# A two-helix minibinder against an Enterobacteriaceae HAMP domain-containing protein

The starting design is an 88-residue minibinder, two helices joined by a loop, lying along a largely helical stretch of a HAMP domain-containing protein from Enterobacteriaceae.

Target sequence: SAATLAAEALARFDLTHPIPHGGSDDVGRLLASLGDTQQRLQQLIAQVREATDSIGTASAEIATGNLDLSQRTEQTASNLQNTASSMSE

Starting binder: DKKLAKLLRKVADLIKAVLKIAKGNLKIIKKVRAALEAQAKAGGPNAKKTQKLADKTKKIIKKWEKGIKELEGDVKDLEKIADELENN

Computed backbone of the complex, before any changes:
């Protein structure tokens, strides 16, 4: 049956198998559930891919920000040292 | 009926495996978002860009949480249908 073929495809992680629309009977409702599952799995996989790209970008920004903070800390220490020297005179 | 019920349980088990991986990765991206927000709050020349990236990551987290919840519902629905097919 169409429901068995759809379930077999999903069970082997084949998200490309077209799932037909049925009527409002029990078989049609099962086909709708399998179709919803297929679509939601496709969406989650796309979201994982999008997140992987965002993690890469975020990692670069975190590294850049850590370098900037280190440079700002060094500049502040230098300014404090210069100020302290001026006051001792 | 019993063959179909067995297939639906296999589909549910596959979804559960995907959800386990997705939940694990969700923990990682939440830590990344928190790090981005902390860095943006600390300031610097890239603070605005960093906050925008944190906001984008927050939207991804919300989409992921919604997708996980919906698929958890699909597991329960498929298991219920499988039970009905086995028990008349």
């Amino acid at each position: 049956s169409a429901a068995t073929l759809a379930a077999e495809a999903l069970a082997r992680f084949d998200l490309t198998h077209p799932i037909p629309h049925g009527g409002s009977d029990d078989v049609g409702r099962l086909l709708a559930s399998l179709g919803d599952t297929q679509q939601r799995l496709q969406q989650l996989i796309a979201q994982v891919r999008e997140a992987t790209d965002s993690i890469g970008t975020a990692s670069a920004e975190i590294a850049t920000g850590n370098l900037d903070l280190s440079q700002r800390t060094e500049q502040t220490a230098s300014n404090l040292q210069n100020t302290a020297s001026s006051m001792s005179e | 009926d019993k063959k179909l019920a067995k297939l639906l349980r296999k589909v549910a088990d596959l979804i559960k495996a995907v959800l386990k991986i997705a939940k694990g990765n969700l923990k990682i991206i939440k830590k990344v978002r928190a790090a981005l927000e902390a860095q943006a709050k600390a300031g610097g020349p890239n603070a605005k860009k960093t906050q925008k990236l944190a906001d984008k990551t927050k939207k991804i987290i919300k989409k992921w949480e919604k997708g996980i919840k919906e698929l958890e519902g699909d597991v329960k629905d498929l298991e219920k249908i499988a039970d009905e097919l086995e028990n008349n």

All structures and outcomes here are computed: a prediction judges each candidate, and nothing has been measured at the bench.

The binder's first helix sets L4, L7, L8, V11, L14, I15 and V18 against a mostly nonpolar patch that includes target A7, L10, A11, F13, L30 and T37. Further along, its I29 and L36 meet target A51, I55, A58 and I62. The second helix runs back, with K49 pairing with target E61, W64 and L71 covering the stretch from target R40 to A51, and E70 and D74 forming salt bridges to R40.

Each candidate carries one binder mutation and is compared with the baseline, the best design so far.

## L7I

The prediction places L7I level with the baseline. In the first helix, isoleucine rests on target A7 and E8 just as leucine does, while nearby binder L4 trades target A3 for T4. Moving the side chain's branch closer to the backbone seems to matter little here.

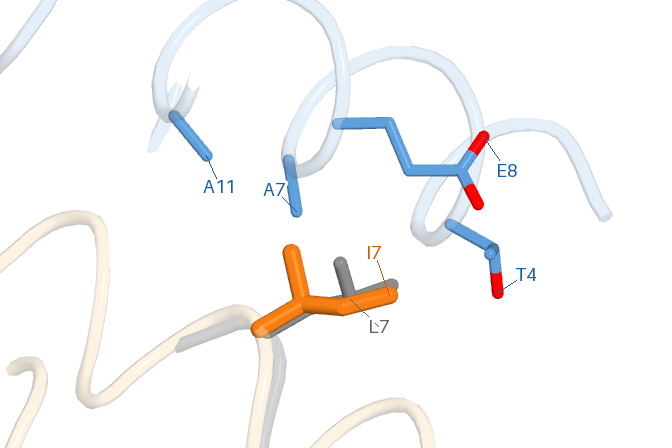
Binder L7I beside target T4, A7, E8 and A11, with the old side chain gray, the new one orange and target residues blue. In every panel, a dashed line is a polar contact in that particular model; a bond that most other predictions lack is treated as absent in the text.

## D74L

D74L is expected to lower affinity for the target. The aspartate, in the second helix, forms a salt bridge with target R40. Leucine still touches R40 and also reaches target D36 and T37, but it has no charge to offer. The extra packing apparently cannot repay the lost ion pair in such polar surroundings.

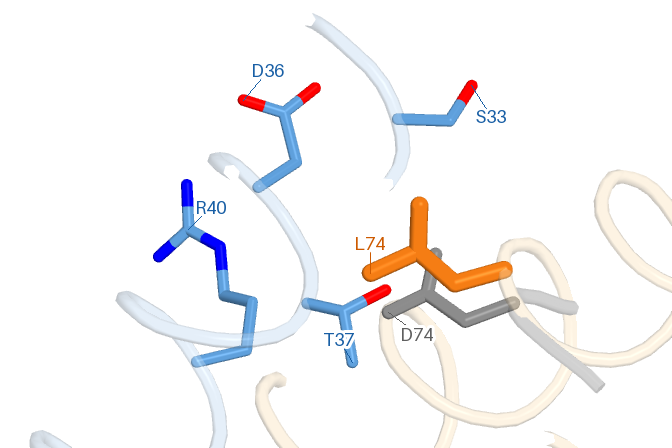
D74L with target S33, D36, T37 and R40.

## K63E

The K63E mutant should bind about as well as the baseline. This second-helix lysine only grazes target Q47 and E50, and glutamate grazes Q47 alone. Elsewhere, binder I60 loses target E50 and binder K3 gains a salt bridge to target E8. The position is probably too peripheral for its charge to count.

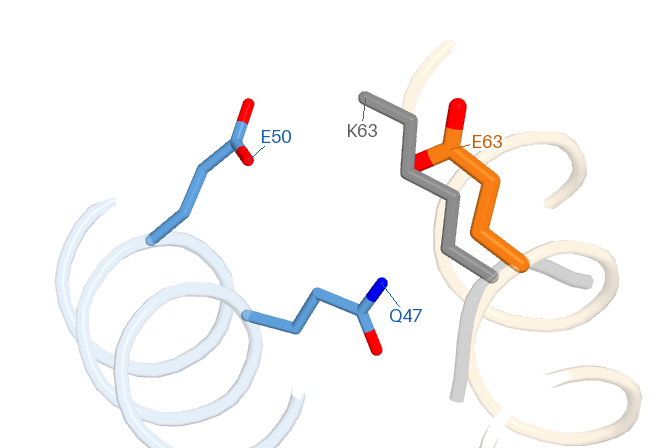
K63E with target Q47 and E50.

## L71V

L71V brings a predicted loss of affinity. Leucine reaches from the second helix to target R40, L41 and L44, whereas the shorter valine keeps only R40. Neighboring binder E70 also loses its packing and salt bridge with that arginine. I read this as a need for reach: valine is hydrophobic, but falls short of the target's leucines. The starting design remains the baseline.

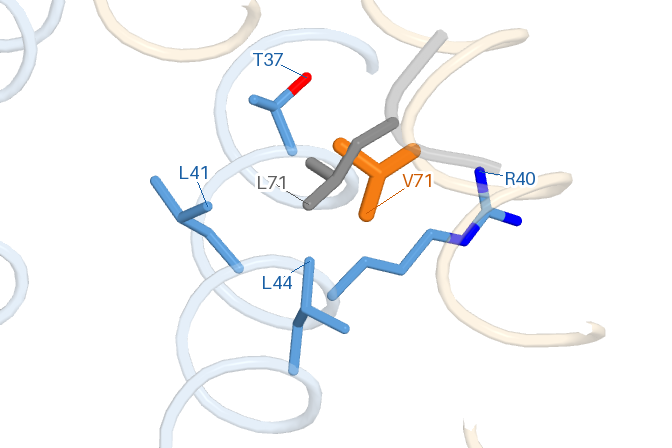
L71V with target T37, R40, L41 and L44.

## V18L

The modelled interaction keeps its strength with V18L. Either residue leans from the first helix onto target F13, and no other contact changes. There seems to be room for the extra carbon, but it finds no new partner.

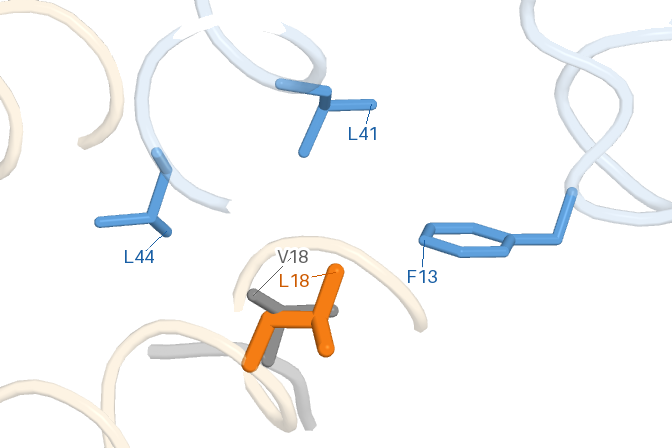
V18L with target F13, L41 and L44.

## P45I

Under P45I, computed affinity holds steady. The proline sits in the binder's loop and just brushes target D68, as does isoleucine. A hydrogen bond appears between binder T57 and target S54, with no evident benefit. A nonpolar side chain presumably has little to gain at the fringe of an acidic residue.

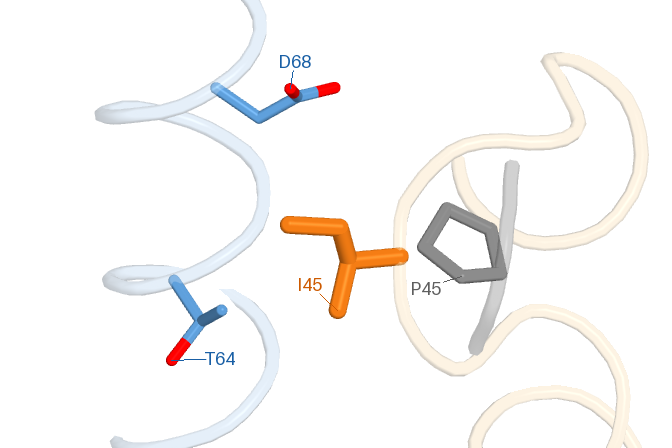
P45I with target T64 and D68.

## G67T

G67T comes out above the baseline in the prediction. Glycine, lacking a side chain, makes no lasting contact from this part of the second helix. Threonine packs against target R40 and L44 and hydrogen-bonds to Q47, and the bond from binder T57 to target S54 appears again.

That last bond also accompanies the neutral P45I, so the local contacts are the likelier explanation. Threonine offers a methyl group and a hydroxyl to a site that is part greasy and part polar, and replacing glycine may also steady the helix. G67T is carried forward.

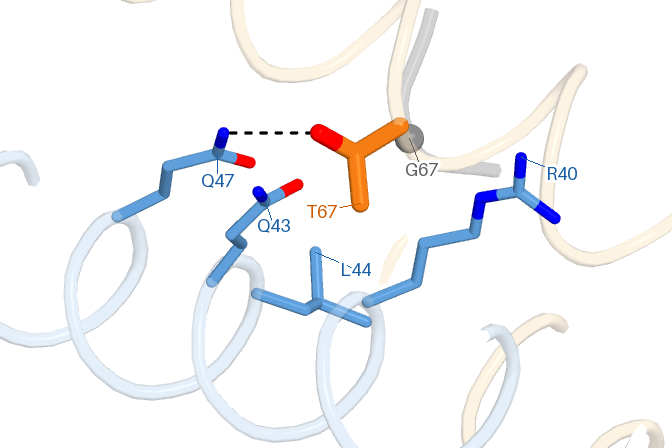
G67T with target R40, Q43, L44 and Q47.

## L7I on the G67T background

L7I is expected to leave the new baseline's affinity intact. Isoleucine again takes over leucine's contacts with target A7 and E8. Binder L4 gains target T4 and lets go of L30, which suggests some play at this end of the helix.

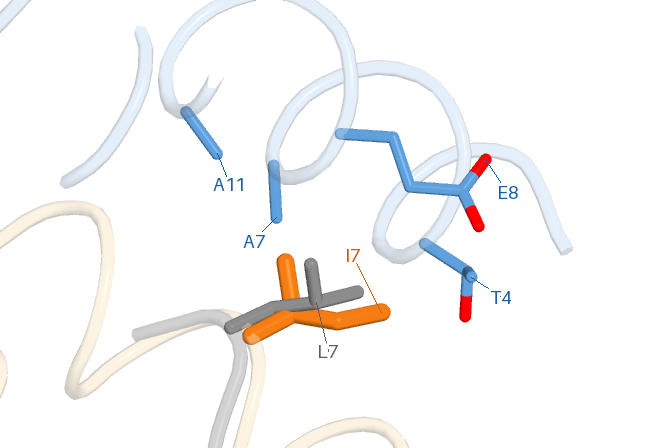
L7I with target T4, A7, E8 and A11.

## W64Q

The W64Q mutant should bind more avidly than the baseline. In this background, the second-helix tryptophan packs against target L44, Q47, V48 and A51, and glutamine only skims the same residues. The gains are on the binder's first helix, where I15 picks up target L41 and V18 engages both F13 and L41. The bond from binder T57 to target S54 disappears.

One plausible reading is that the bulky indole props the partners apart, and a slimmer side chain lets the first helix settle onto the target. A residue with good contacts of its own can still cost its neighbors theirs. W64Q joins G67T in the baseline.

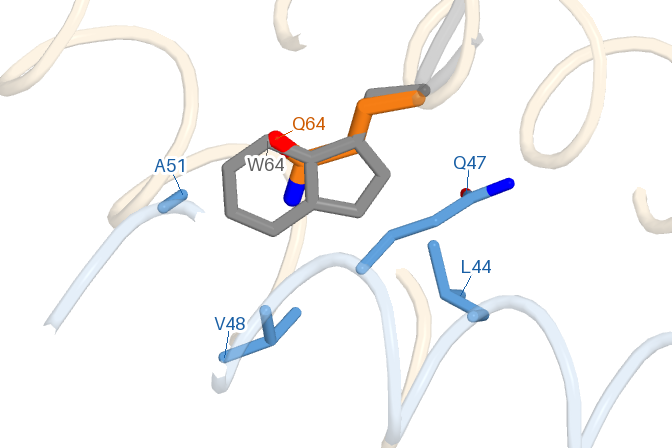
W64Q with target L44, Q47, V48 and A51.

## K80D

For K80D, predicted affinity is on a par with the baseline. Neither residue makes a persistent target contact from this spot late in the second helix, so the reversed charge has no obvious partner to attract or repel.

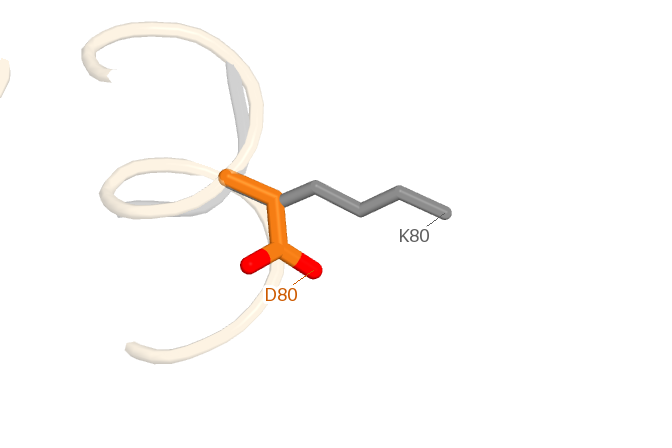
K80D, with no target residue close enough to be drawn.

## L14I

The L14I variant retains the baseline's computed binding strength. In the first helix, isoleucine preserves leucine's contact with target F13 and adds A11, while binder I68 picks up target L44. These additions bring no clear advantage, and either isomer appears to cover the phenylalanine adequately.

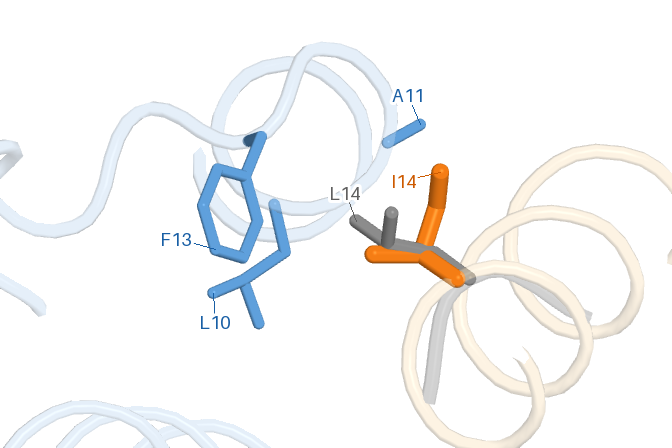
L14I with target L10, A11 and F13.

## D77E

With D77E, predicted affinity stays where it is. The second-helix aspartate has no regular partner on the target, and the longer glutamate reaches R29 to form a salt bridge. The contacts alone do not explain why this earns nothing, though an exposed ion pair often barely repays the water it displaces.

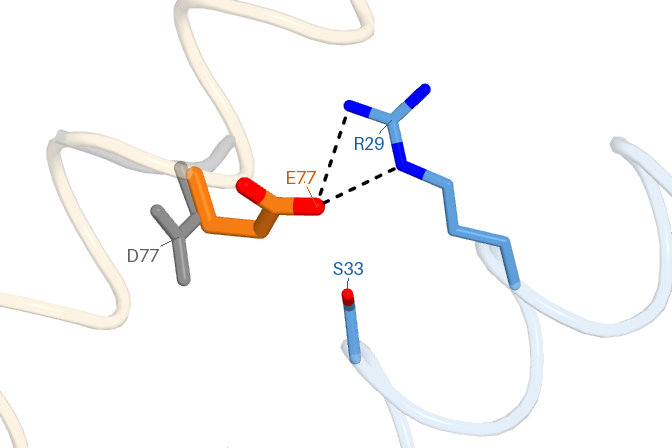
D77E with target R29 and S33.

## T57A

The prediction ranks T57A alongside the baseline. This second-helix threonine no longer holds target S54, and alanine merely brushes it. That fits the idea that the hydrogen bond seen earlier is incidental.

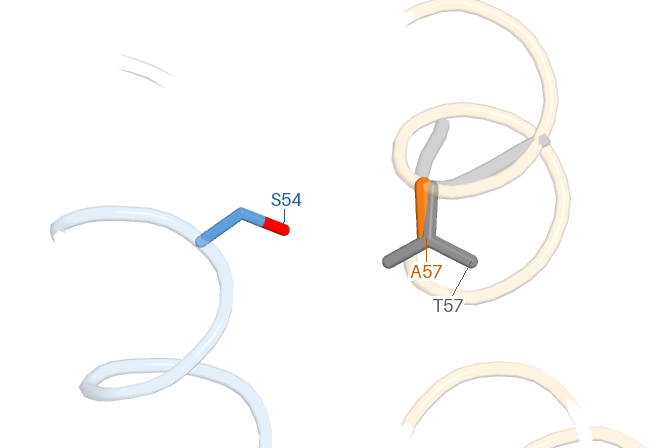
T57A with target S54.

## L7I on the G67T+W64Q background

Here L7I is expected to preserve affinity. Target A7 and E8 remain its partners, and binder L14 gains target A11. The same result on three backgrounds makes a good case that the two isomers are interchangeable at this position.

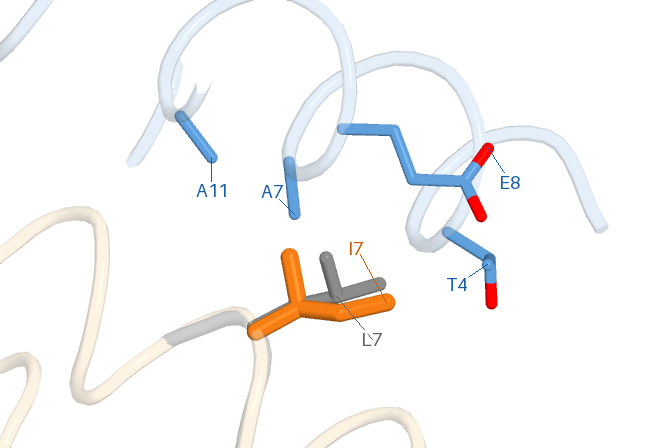
L7I with target T4, A7, E8 and A11.

## K56H

The K56H mutant should hold the target much as the baseline does. Lysine makes only glancing contact with target S54 from the second helix, while histidine hydrogen-bonds to it. Once again, a bond to this serine seems worth little, perhaps because water serves it equally well.

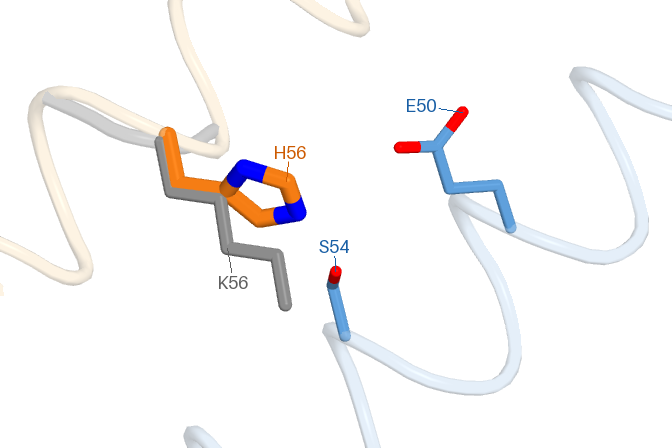
K56H with target E50 and S54.

## T50S

T50S yields no predicted gain or loss of affinity. Near the start of the second helix, serine keeps threonine's hydrogen bond to target E61, and binder L36 gains a contact with the same glutamate. Both side chains supply a hydroxyl, so the methyl group looks dispensable.

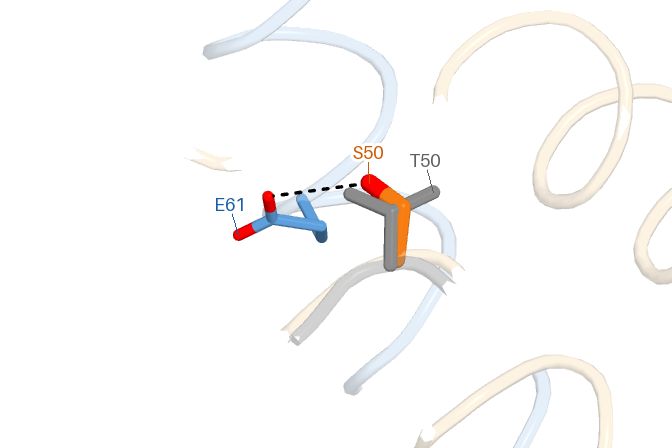
T50S with target E61.

## I28V

The modelled interaction is about as strong with I28V as without it. Both residues lie against target I55 from the first helix. Unlike the shortening at position 71, this one leaves the hydrophobic partner within reach, which probably explains the tolerance.

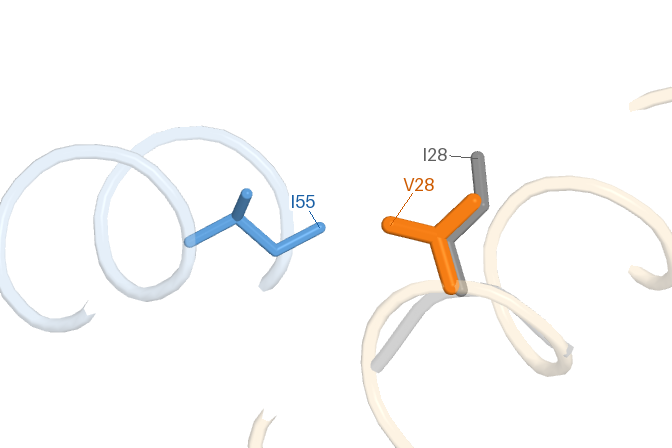
I28V with target I55.

## Q64E

Under Q64E, computed affinity is essentially unchanged. Glutamate touches target L44, Q47, V48 and A51 as lightly as glutamine does, and binder I68 gains L44. The two residues are similar in size but differ in charge, which supports the view that the benefit at position 64 comes from shedding bulk. Glutamine stays in the baseline.

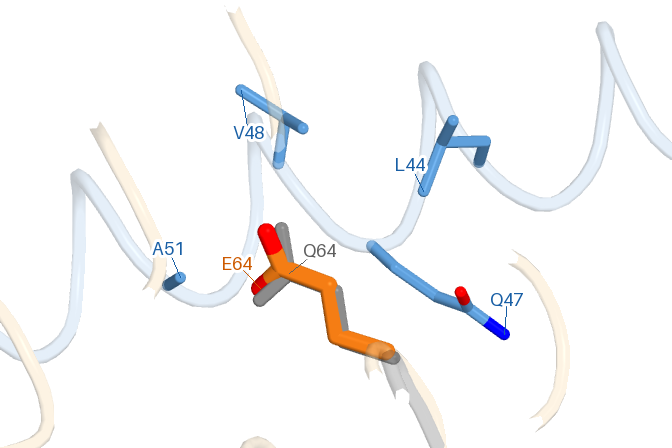
Q64E with target L44, Q47, V48 and A51.

## A22W

The prediction puts A22W far below the baseline. The first-helix alanine sits against target L44. Tryptophan extends to Q47 and V48 as well, and binder Q64 now presses on Q47. However, binder V18 loses both F13 and L41, and binder N25 loses V48. The ring probably acts as a wedge, lifting the neighboring helical turns off the target, much as W64 seems to do from the other helix.

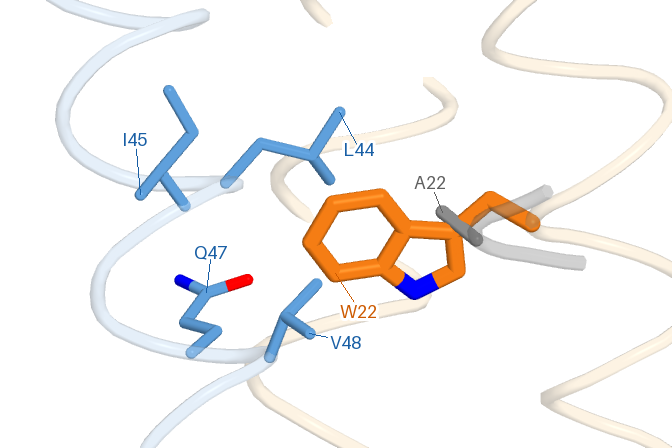
A22W with target L44, I45, Q47 and V48.

## The final design: G67T+W64Q

The best design overall carries G67T+W64Q. It ranks far above the start in the predictions, and its interface is modelled with confidence.

Final binder: DKKLAKLLRKVADLIKAVLKIAKGNLKIIKKVRAALEAQAKAGGPNAKKTQKLADKTKKIIKKQEKTIKELEGDVKDLEKIADELENN

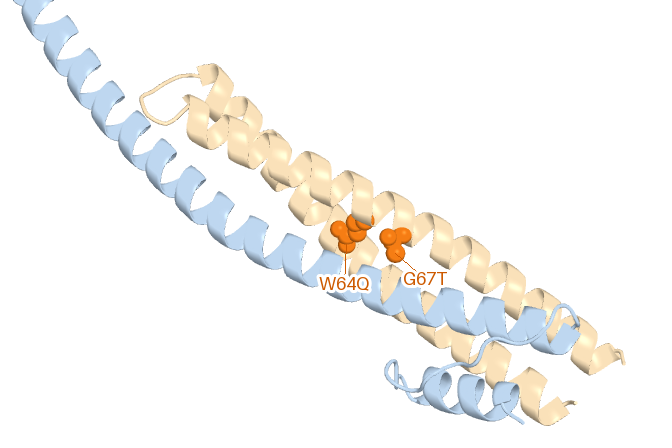
The final complex, with the target pale blue, the binder pale orange and the side chains changed from the start shown as orange spheres.

## What this target wants from a binder

The predictions favor a close fit along the target's stretch from R40 to A51. On the binder, that means a nonpolar residue with leucine's reach at 71 for target L41 and L44, and an acidic residue at 74 to pair with R40 alongside E70. Threonine at 67 suits the mixed surface of L44 and Q47. Position 22 is best kept small, and 64 does better with glutamine or glutamate than with tryptophan.

Around this center, the models favor aliphatic side chains at binder 7, 14, 18 and 28, with some freedom in shape, and accept either threonine or serine at 50 for target E61. Binder V11, I15, I29, L36 and K49 also contribute contacts, though their alternatives are untested. The substitutions tried at 45, 56, 57, 63, 77 and 80 make little predicted difference, even when they add a polar bond.

The changes to avoid, by these predictions, are shortening L71, trading the charge of D74 for hydrophobic contact, and crowding target L44, Q47 and V48 with a large aromatic ring, whose own contacts appear to come at the expense of the first helix's fit.